Designing a nanobody against a cyanobacterial phycobilisome protein

Our target was a phycobilisome protein from Cyanobacteriota, or possibly one domain of it: MLSPAVQELITKAQIVSFESWISAEKPDVIQVFEQANQERQYLTDDQLKYLASQAGEKGEWLDIAKELRDRAPEIIDRARSEVLEQFPQITEPGGALYPEKRAENCWRDFWHFLRCIHYGIAGQSPQYTNPEGLHYMDLLYQELAVPLDAMVMGLESMKQIGIEQCGGDKKTELLPYFDHLIDRLKGFDGYRK

The binder, a nanobody, started from this sequence: EVQLQASGGGFVQPGGSLRLSCAASGATLSGYRTGWFRQAPGKEREFVSAIEDVGRVIHYYADSVKGRFTISRDNSKNTVYLQMNSLRAEDTATYYCAWERLGFSYPEPTYWGQGTQVTVSS

Here is the predicted structure of the unmutated complex.
């Protein structure tokens, strides 16, 4: 059972924002991303088709975002495995991801982190986060004792795996999209433990 | 709009079996934790079982149903199933399916189906 204080932090930790896109992007395009984020979903095929019809010559980024979505189960499973190899005691009694539900919440957060990166790639903007929402996520992670070193490693793993599998000839250009989120988490007070 | 259709309830003797189905339209199972809750007359609604797929498939069961109930899903039919075996009088309740949107760190409740009645009586 979650305390009212934790529930408030969850409500406030809305880390996605497309506000910085307003000067460079059509309102109808931004609304597609807002709708997907409100539902906590990766972009659907219909949403990607609409975005492609509006993108002109930038369809390759949408293809990368689609591939990342389609491979997300494999990317996350491999990232989970790498975290468990580096932190073999983390899911055992006394570990930061014990009991099993805490570990499953961590793997769910990987799913959502990759979703956020997917939005940035599809919109060709690495500026897809809300600083205030990130502040509340830092507080939430501290309250829940989320192991930020494991979370950052998971993001680093998803970066390596995702770019290798989905990056094509854009591997260097994709780094800022992953690094944006990684650098934000490394800036959390909890990360310096 | 997401709509959930629960079915498969009925009357059964103790020790019997039933299979509940929850079919959804308007969303896919990906990114949701889907499952079952139940409510007996005069009692609070309680968790029964759930399944989620966010990179891997995870099954959850309340202690009172472990070993007797099995949750499963069919992504092609966008449907979640609850196989209930070795039913007991205590399992008598209205069963509700729910599709819970997955947020950071914790699920966010989103959609509920209509209840389906399960009655276990000799």
């Amino acid at each position: 059972m979650l305390s009212p204080a934790v529930q408030e932090l969850i409500t406030k930790a809305q880390i996605v924002s497309f506000e910085s896109w307003i000067s460079a992007e059509k309102p109808d395009v931004i609304q597609v991303f807002e709708q997907a984020n409100q539902e906590r979903q990766y972009l659907t095929d219909d949403q990607l088709k609409y975005l492609a019809s509006q993108a002109g010559e930038k369809g390759e980024w949408l293809d990368i975002a689609k591939e990342l979505r389609d491979r997300a189960p494999e990317i996350i499973d491999r990232a989970r495995s790498e975290v468990l190899e580096q932190f073999p005691q983390i899911t055992e009694p006394g570990g930061a991801l014990y009991p099993e539900k805490r570990a499953e919440n961590c793997w769910r957060d990987f799913w959502h982190f990759l979703r956020c990166i997917h939005y940035g790639i599809a919109g060709q903007s690495p500026q897809y986060t809300n600083p205030e929402g990130l502040h509340y996520m830092d507080l939430l992670y501290q309250e829940l004792a989320v192991p930020l070193d494991a979370m950052v490693m998971g993001l680093e793993s998803m970066k390596q795996i995702g770019i290798e599998q989905c990056g094509g000839d854009k591997k260097t250009e994709l780094l800022p999209y992953f690094d944006h989120l990684i650098d934000r988490l490394k800036g959390f007070d909890g990360y310096r433990k | 709009e997401v709509q959930l259709q629960a079915s498969g309830g009925g009357f059964v003797q103790p020790g019997g079996s039933l299979r509940l189905s929850c079919a959804a339209s308007g969303a896919t199972l990906s990114g949701y934790r889907t499952g079952w809750f139940r409510q007996a007359p005069g009692k609070e609604r309680e968790f029964v079982s759930a399944i989620e797929d966010v990179g891997r498939v995870i099954h959850y069961y309340a202690d009172s149903v472990k070993g007797r109930f099995t949750i499963s899903r069919d992504n092609s039919k966008n449907t979640v199933y609850l196989q209930m075996n070795s039913l007991r009088a205590e399992d008598t309740a209205t069963y509700y399916c729910a599709w819970e949107r997955l947020g950071f760190s914790y699920p966010e409740p989103t959609y509920w189906g209509q209840g389906t009645q399960v009655t276990v009586s000799s």

The site was mostly helical, mixing charged residues such as Glu39, Lys101 and Arg108 with hydrophobic ones such as Ile15, Phe113 and Met137. Of the nanobody's three binding loops, CDR3 made most of the starting contacts. I'll number each chain sequentially, without an antibody numbering scheme.

Nothing here was measured; every structure and outcome was a computed prediction. Each candidate was made from the current lead, the best design up to that point, and compared with it.

We began in CDR2, with Glu52 to Leu. This mutant was predicted to bind far less avidly than the starting design. Glu52 had only grazed target Arg108, and the mutant could not be placed reliably on the target. Perhaps a negative charge near that arginine mattered more than such light contact suggested.

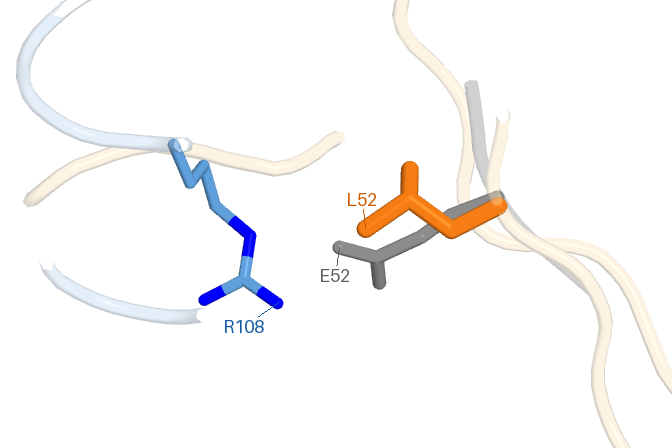
Glu52 to Leu overlaid on the earlier pose near target Arg108, with the old side chain gray, the new one orange and the target blue. The close-ups each come from a single predicted structure, whose polar contacts are dashed; the description keeps to bonds found in a majority of the models.

The next candidate combined Gly31 to Tyr, Glu52 to Trp and Tyr111 to Gly, one in each loop. With these in place, predicted binding was much weaker. Binder Gly31 and Tyr111 had made no steady contact, and no dependable pose emerged. Losing the acid at 52 was again a suspect, though the other mutations could have contributed.

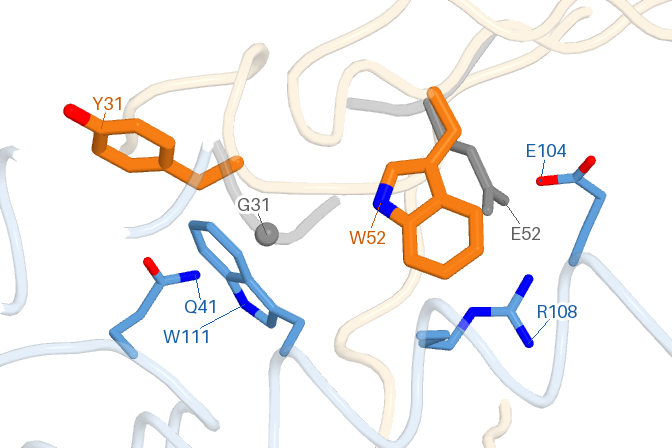
Glu52 to Trp and Gly31 to Tyr overlaid on the earlier pose, with target Gln41, Glu104, Arg108 and Trp111.

As a result of Tyr106 to Pro, in CDR3, computed affinity decreased. The tyrosine had rested against target Leu2 and Ile10, whereas the mutant's placement was uncertain. Proline removes the aromatic ring and restricts the backbone, and either change might have unsettled the loop.

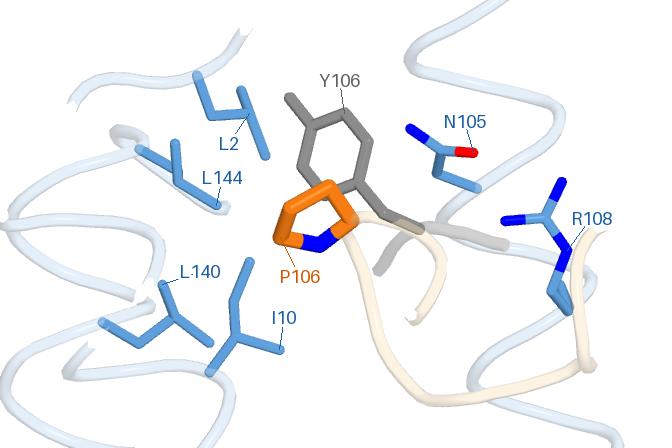
Tyr106 to Pro, with target residues including Leu2, Ile10 and Arg108.

The Ser30 to Gly variant, in CDR1, engaged the target less strongly in the model than the current lead did. Ser30 had just brushed target Gln41 and Trp111, and the variant had no trustworthy pose, so the contacts did not explain this result.

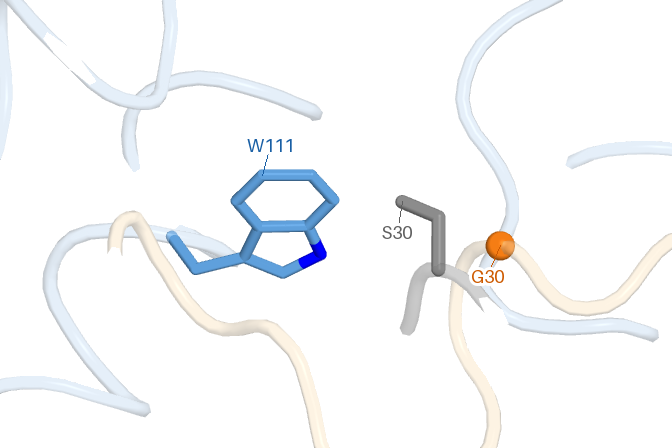
Ser30 to Gly, with target Trp111.

The model said that Leu102 to Ile, in CDR3, weakened the interface. Leu102 had packed against target Arg108 while its backbone hydrogen-bonded to target His112. The mutant found no clear placement. Isoleucine branches closer to the backbone, which may have suited that arrangement poorly despite its similar hydrophobicity.

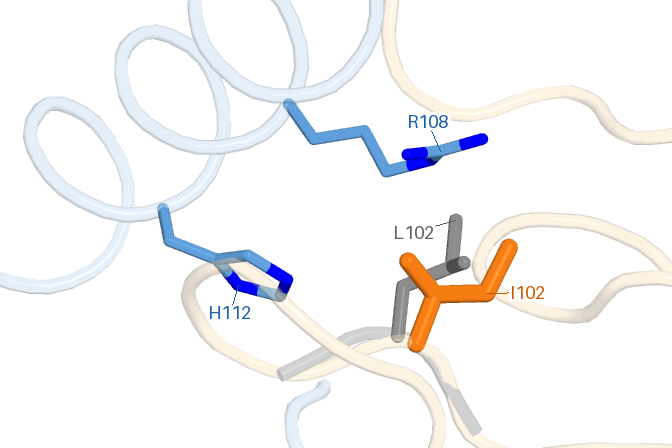
Leu102 to Ile, with target Arg108 and His112.

Then came Tyr32 to Arg in CDR1, with Tyr106 to Arg and Tyr111 to Trp in CDR3. The takeaway was that predicted binding deteriorated sharply. Of these tyrosines, only Tyr106 had packed appreciably, while Tyr32 skimmed target Glu39. The new pose was unresolved, but losing the ring at 106 or bringing positive charge toward a site rich in arginine could have hurt.

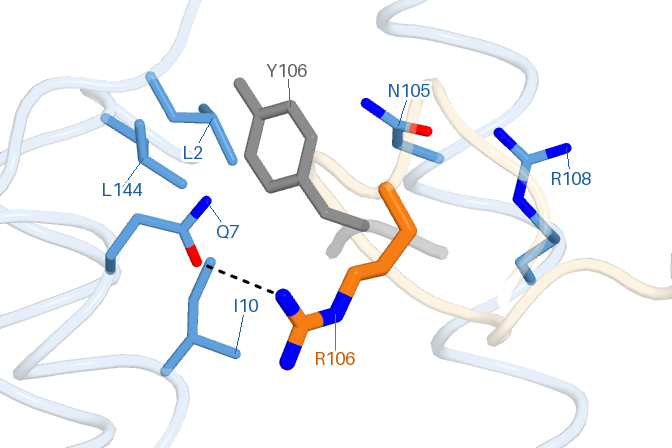
Tyr106 to Arg, with target residues including Leu2, Gln7, Ile10 and Arg108.

A mutant carrying Gly55 to Asp and Ile58 to Phe in CDR2, plus Ser105 to Ile in CDR3, was expected to bind less avidly. The CDR2 residues had barely reached the target, but Ser105 had hydrogen-bonded to target Asp109 through both backbone and side chain. Isoleucine lacks that hydroxyl, a plausible cost, although combined mutations and an uncertain pose left the cause open.

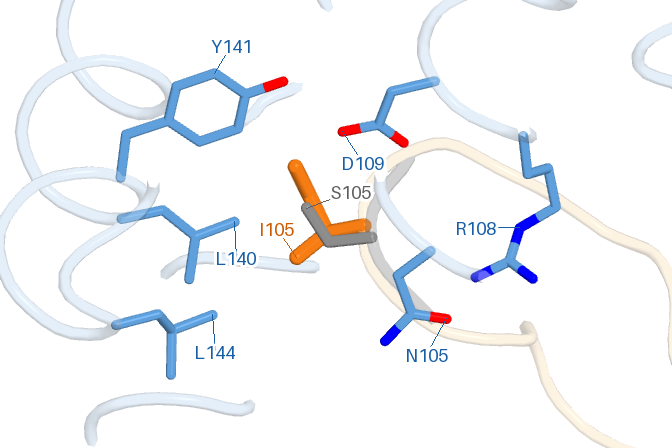
Ser105 to Ile, with target residues including Asp109, Tyr141 and Leu144.

With Arg33 to Tyr, Leu102 to Ile and Ser105 to Thr in place, modelled binding was weaker. Arg33, in CDR1, had sat near the like charges of target Lys101 and Arg108, so tyrosine might have eased repulsion, and threonine kept a hydroxyl at 105. But Ile102 had already been unfavorable alone, and this combination also lacked a reliable pose.

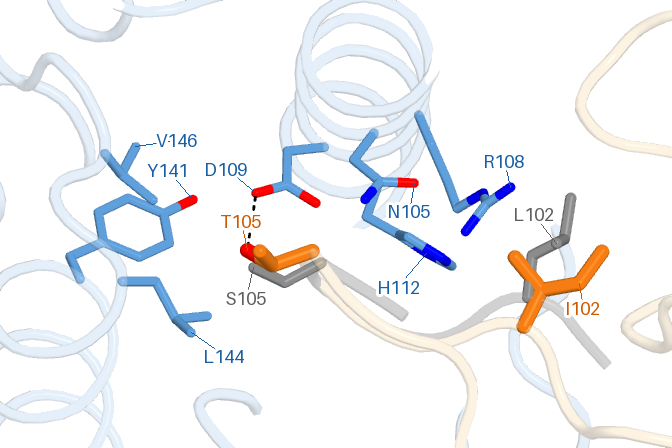
Ser105 to Thr and Leu102 to Ile, with target residues including Arg108, Asp109 and His112.

As a result of Pro107 to Glu, in CDR3, predicted affinity increased. The proline had made no lasting contact, whereas the glutamate formed salt bridges with target Lys101 and Arg108. Complementing that basic patch probably helped seat the binder. CDR1 gained contacts too, with the Gly31 backbone hydrogen-bonding to target Gln41 and Tyr32 to target Glu39. This candidate became the current lead, and Glu107 was carried forward.

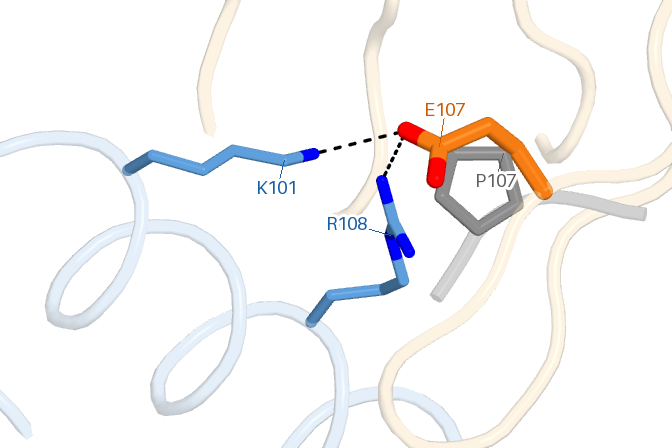
Pro107 to Glu, with target Lys101 and Arg108.

The variant adding Glu52 to Gln, Gly103 to Arg and Ser105 to Leu was predicted to engage the target far less strongly. In the current lead, Glu52 formed a salt bridge with target Arg108, and Gly103, in CDR3, lightly touched target Arg108, Asp109 and His112. The variant could not be positioned with confidence. It removed an acid, put a bulky cation where glycine had been and lost the hydroxyl that bonded to target Asp109, and any of these might have been costly.

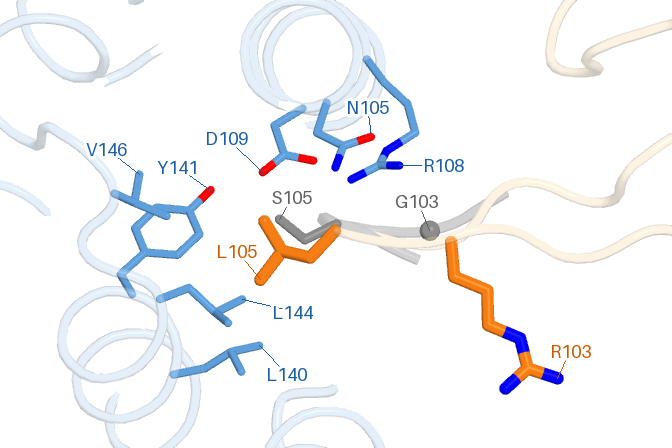
Ser105 to Leu and Gly103 to Arg, with target residues including Arg108, Asp109 and Leu144.

According to the model, Gly31 to Ser, Tyr32 to Phe and Gly103 to Ser together weakened the interface. Position 31 traded its hydrogen bond with target Gln41 for one to the backbone of target Glu39, while position 103 stayed in marginal contact. Phe32, lacking the hydroxyl, kept neither the tyrosine's bond to target Glu39 nor its packing against target Gln41. CDR2 also lost packing against target Trp107 and Glu104. Those losses seemed to outweigh the new contact.

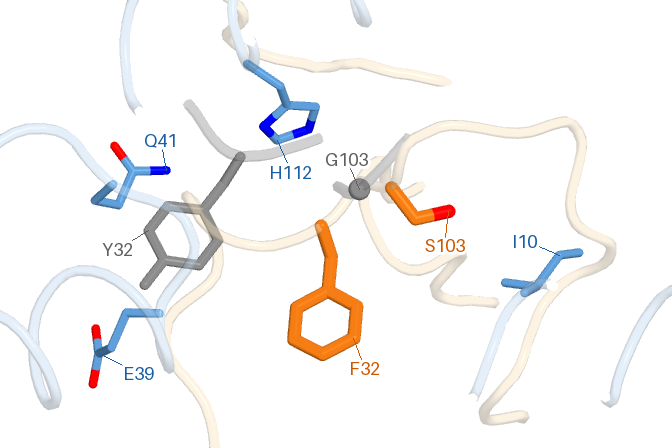
Gly103 to Ser and Tyr32 to Phe, with target Ile10, Glu39, Gln41 and His112.

For Arg33 to Thr, Gly103 to Thr and Tyr111 to Arg, the upshot was that computed binding deteriorated badly. No convincing pose was found. Binder Tyr111 hydrogen-bonded to target Glu39 in the current lead, so it now had something to lose, and a branched residue at 103 may have strained or crowded the loop.

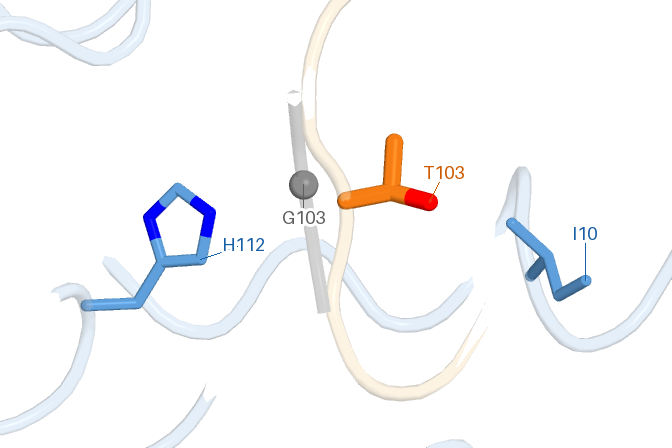
Gly103 to Thr, with target Ile10 and His112.

The mutant combining Gly31 to His, Phe104 to Leu and Tyr106 to Phe was predicted to bind far more avidly than the current lead. The pose shifted. Tyr106 had packed against target Ile10 and hydrogen-bonded to target Arg40. Phe106 instead settled among target Leu97, Arg102, Asn105, Cys106, Leu144 and Val146, its backbone bonding to target Asn105, Arg108 and Asp109. Shedding the hydroxyl may have let the ring enter this partly hydrophobic pocket.

Meanwhile, Leu104 kept the phenylalanine's partners, target Ile15, Asp109, His112, Phe113 and Met137. His31 hydrogen-bonded to target Glu39 and packed against it and Gln41, while binder Tyr32 let go of both. Binder Arg33 gained a salt bridge with target Glu104. No single mutation could take the credit, and all three joined Glu107 in the current lead.

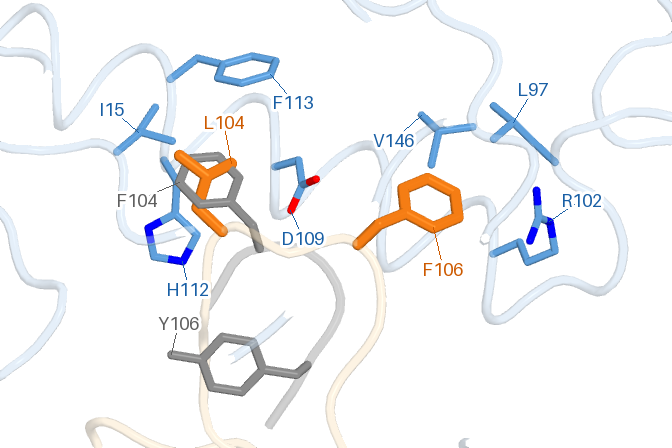
Phe104 to Leu and Tyr106 to Phe, with target residues including Ile15, Leu97, Phe113 and Val146.

With Arg56 to Tyr in CDR2, predicted binding was weaker. The arginine had formed a salt bridge with target Asp77 and a hydrogen bond to the backbone of target Pro73. Tyrosine bonded to the backbones of target Arg69 and Asp70 and lay against target Pro73 and Trp111, while binder Val54 lost its backbone bond to that tryptophan. Broader packing apparently did not repay the lost charge pair and the disturbance nearby.

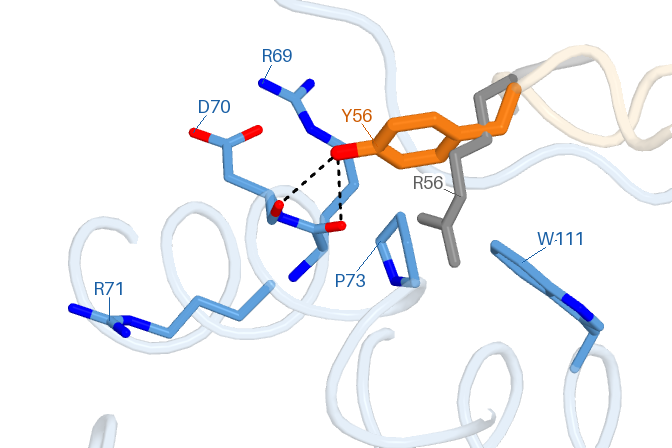
Arg56 to Tyr, with the old binder overlaid on the new pose and target residues including Arg69, Asp70, Pro73 and Trp111.

As a result of Phe106 to Leu, modelled affinity fell steeply. Leucine stayed in the pocket but no longer reached target Leu97 or Leu144, and its backbone lost the bonds to target Arg108 and Asp109. Hydrophobicity alone seemed insufficient here, with the larger, flat ring probably both filling the space and positioning the backbone.

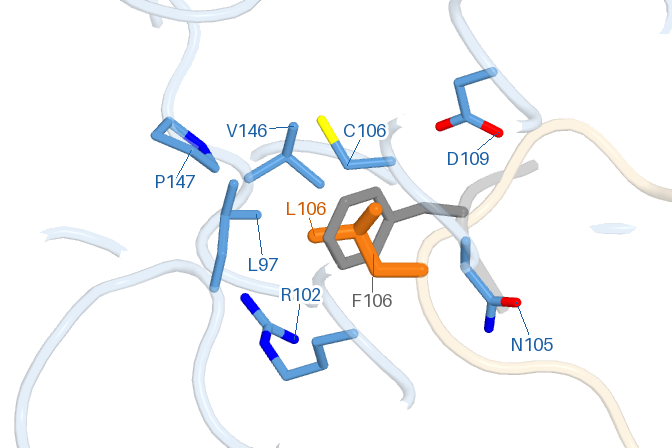
Phe106 to Leu, with target residues including Leu97, Arg102, Asn105 and Val146.

The variant with His31 to Tyr, Asp53 to Arg and Leu104 to Tyr engaged the target much less strongly in the prediction. Its placement was unclear. Asp53, in CDR2, had only grazed target Trp111, but His31 had held target Glu39 and Leu104 had occupied a largely hydrophobic patch. A hydroxyl in that patch, the larger ring at 31 or the charge reversal could each have been responsible.

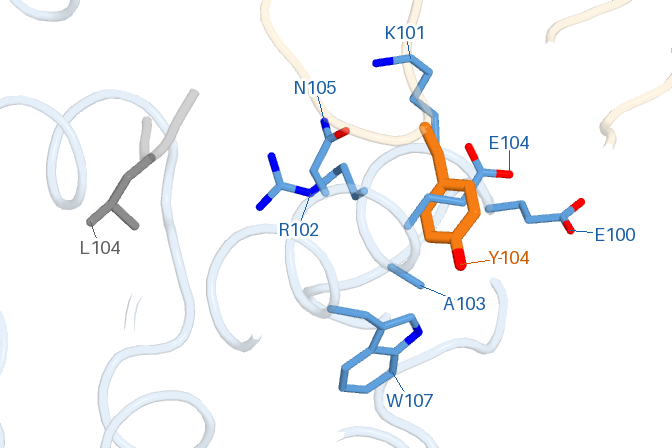
Leu104 to Tyr overlaid on the earlier pose, with target residues including Lys101, Arg102, Glu104 and Trp107.

The model said that Pro109 to Val, in CDR3, greatly weakened the interface. The proline had leaned on target Leu2, and the mutant gave no credible pose. Since valine can also make hydrophobic contact, the likelier loss was proline's restraint on the shape of the loop.

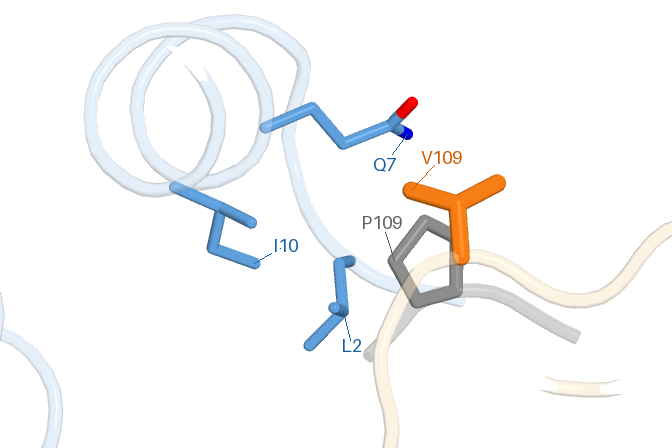
Pro109 to Val overlaid on the earlier pose, with target Leu2, Gln7 and Ile10.

The best design overall therefore carried Gly31 to His, Phe104 to Leu, Tyr106 to Phe and Pro107 to Glu. It was predicted to bind far better than the start, with a confidently modelled interface.

Its sequence was: EVQLQASGGGFVQPGGSLRLSCAASGATLSHYRTGWFRQAPGKEREFVSAIEDVGRVIHYYADSVKGRFTISRDNSKNTVYLQMNSLRAEDTATYYCAWERLGLSFEEPTYWGQGTQVTVSS

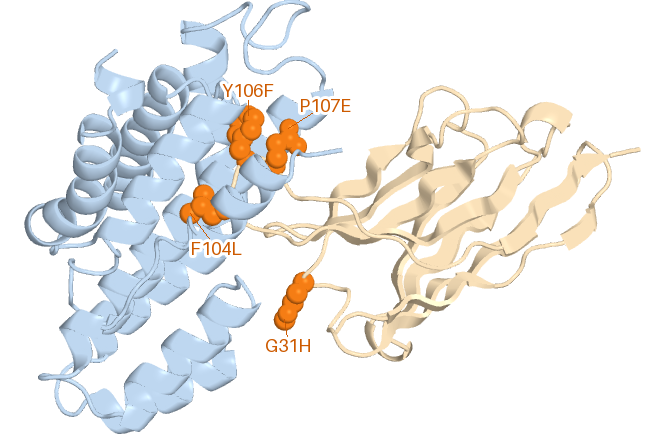
The whole final complex, with the target pale blue, the binder pale orange and the side chains that differ from the start as orange spheres.

So what did this target want from a binder? Above all, the predictions favored a CDR3 with hydrophobic anchors: leucine at 104 against target Ile15, Phe113 and Met137, where phenylalanine also fitted, and phenylalanine at 106 among target Leu97, Leu144 and Val146. Around them, they favored keeping binder Leu102 and Pro109, and probably the small Gly103 and Ser105, which were only ever changed alongside other positions. This stretch offered backbone hydrogen bonds to target Arg108, Asp109 and His112.

At the edges, the predictions favored complementary polar groups, with binder His31 facing target Glu39, Arg56 facing target Asp77, and glutamates at binder positions 52 and 107. Glu107 first paired with the target's basic patch but lay against target Leu2 and Leu144 in the final pose, so its role depended on how the binder sat. The changes to avoid, on these predictions, were removing the aromatic ring at 106, swapping in isoleucine at 102 or valine at 109, and giving up the charges at 52 and 56. Even replacing the lightly engaged Ser30 with glycine carried a predicted cost.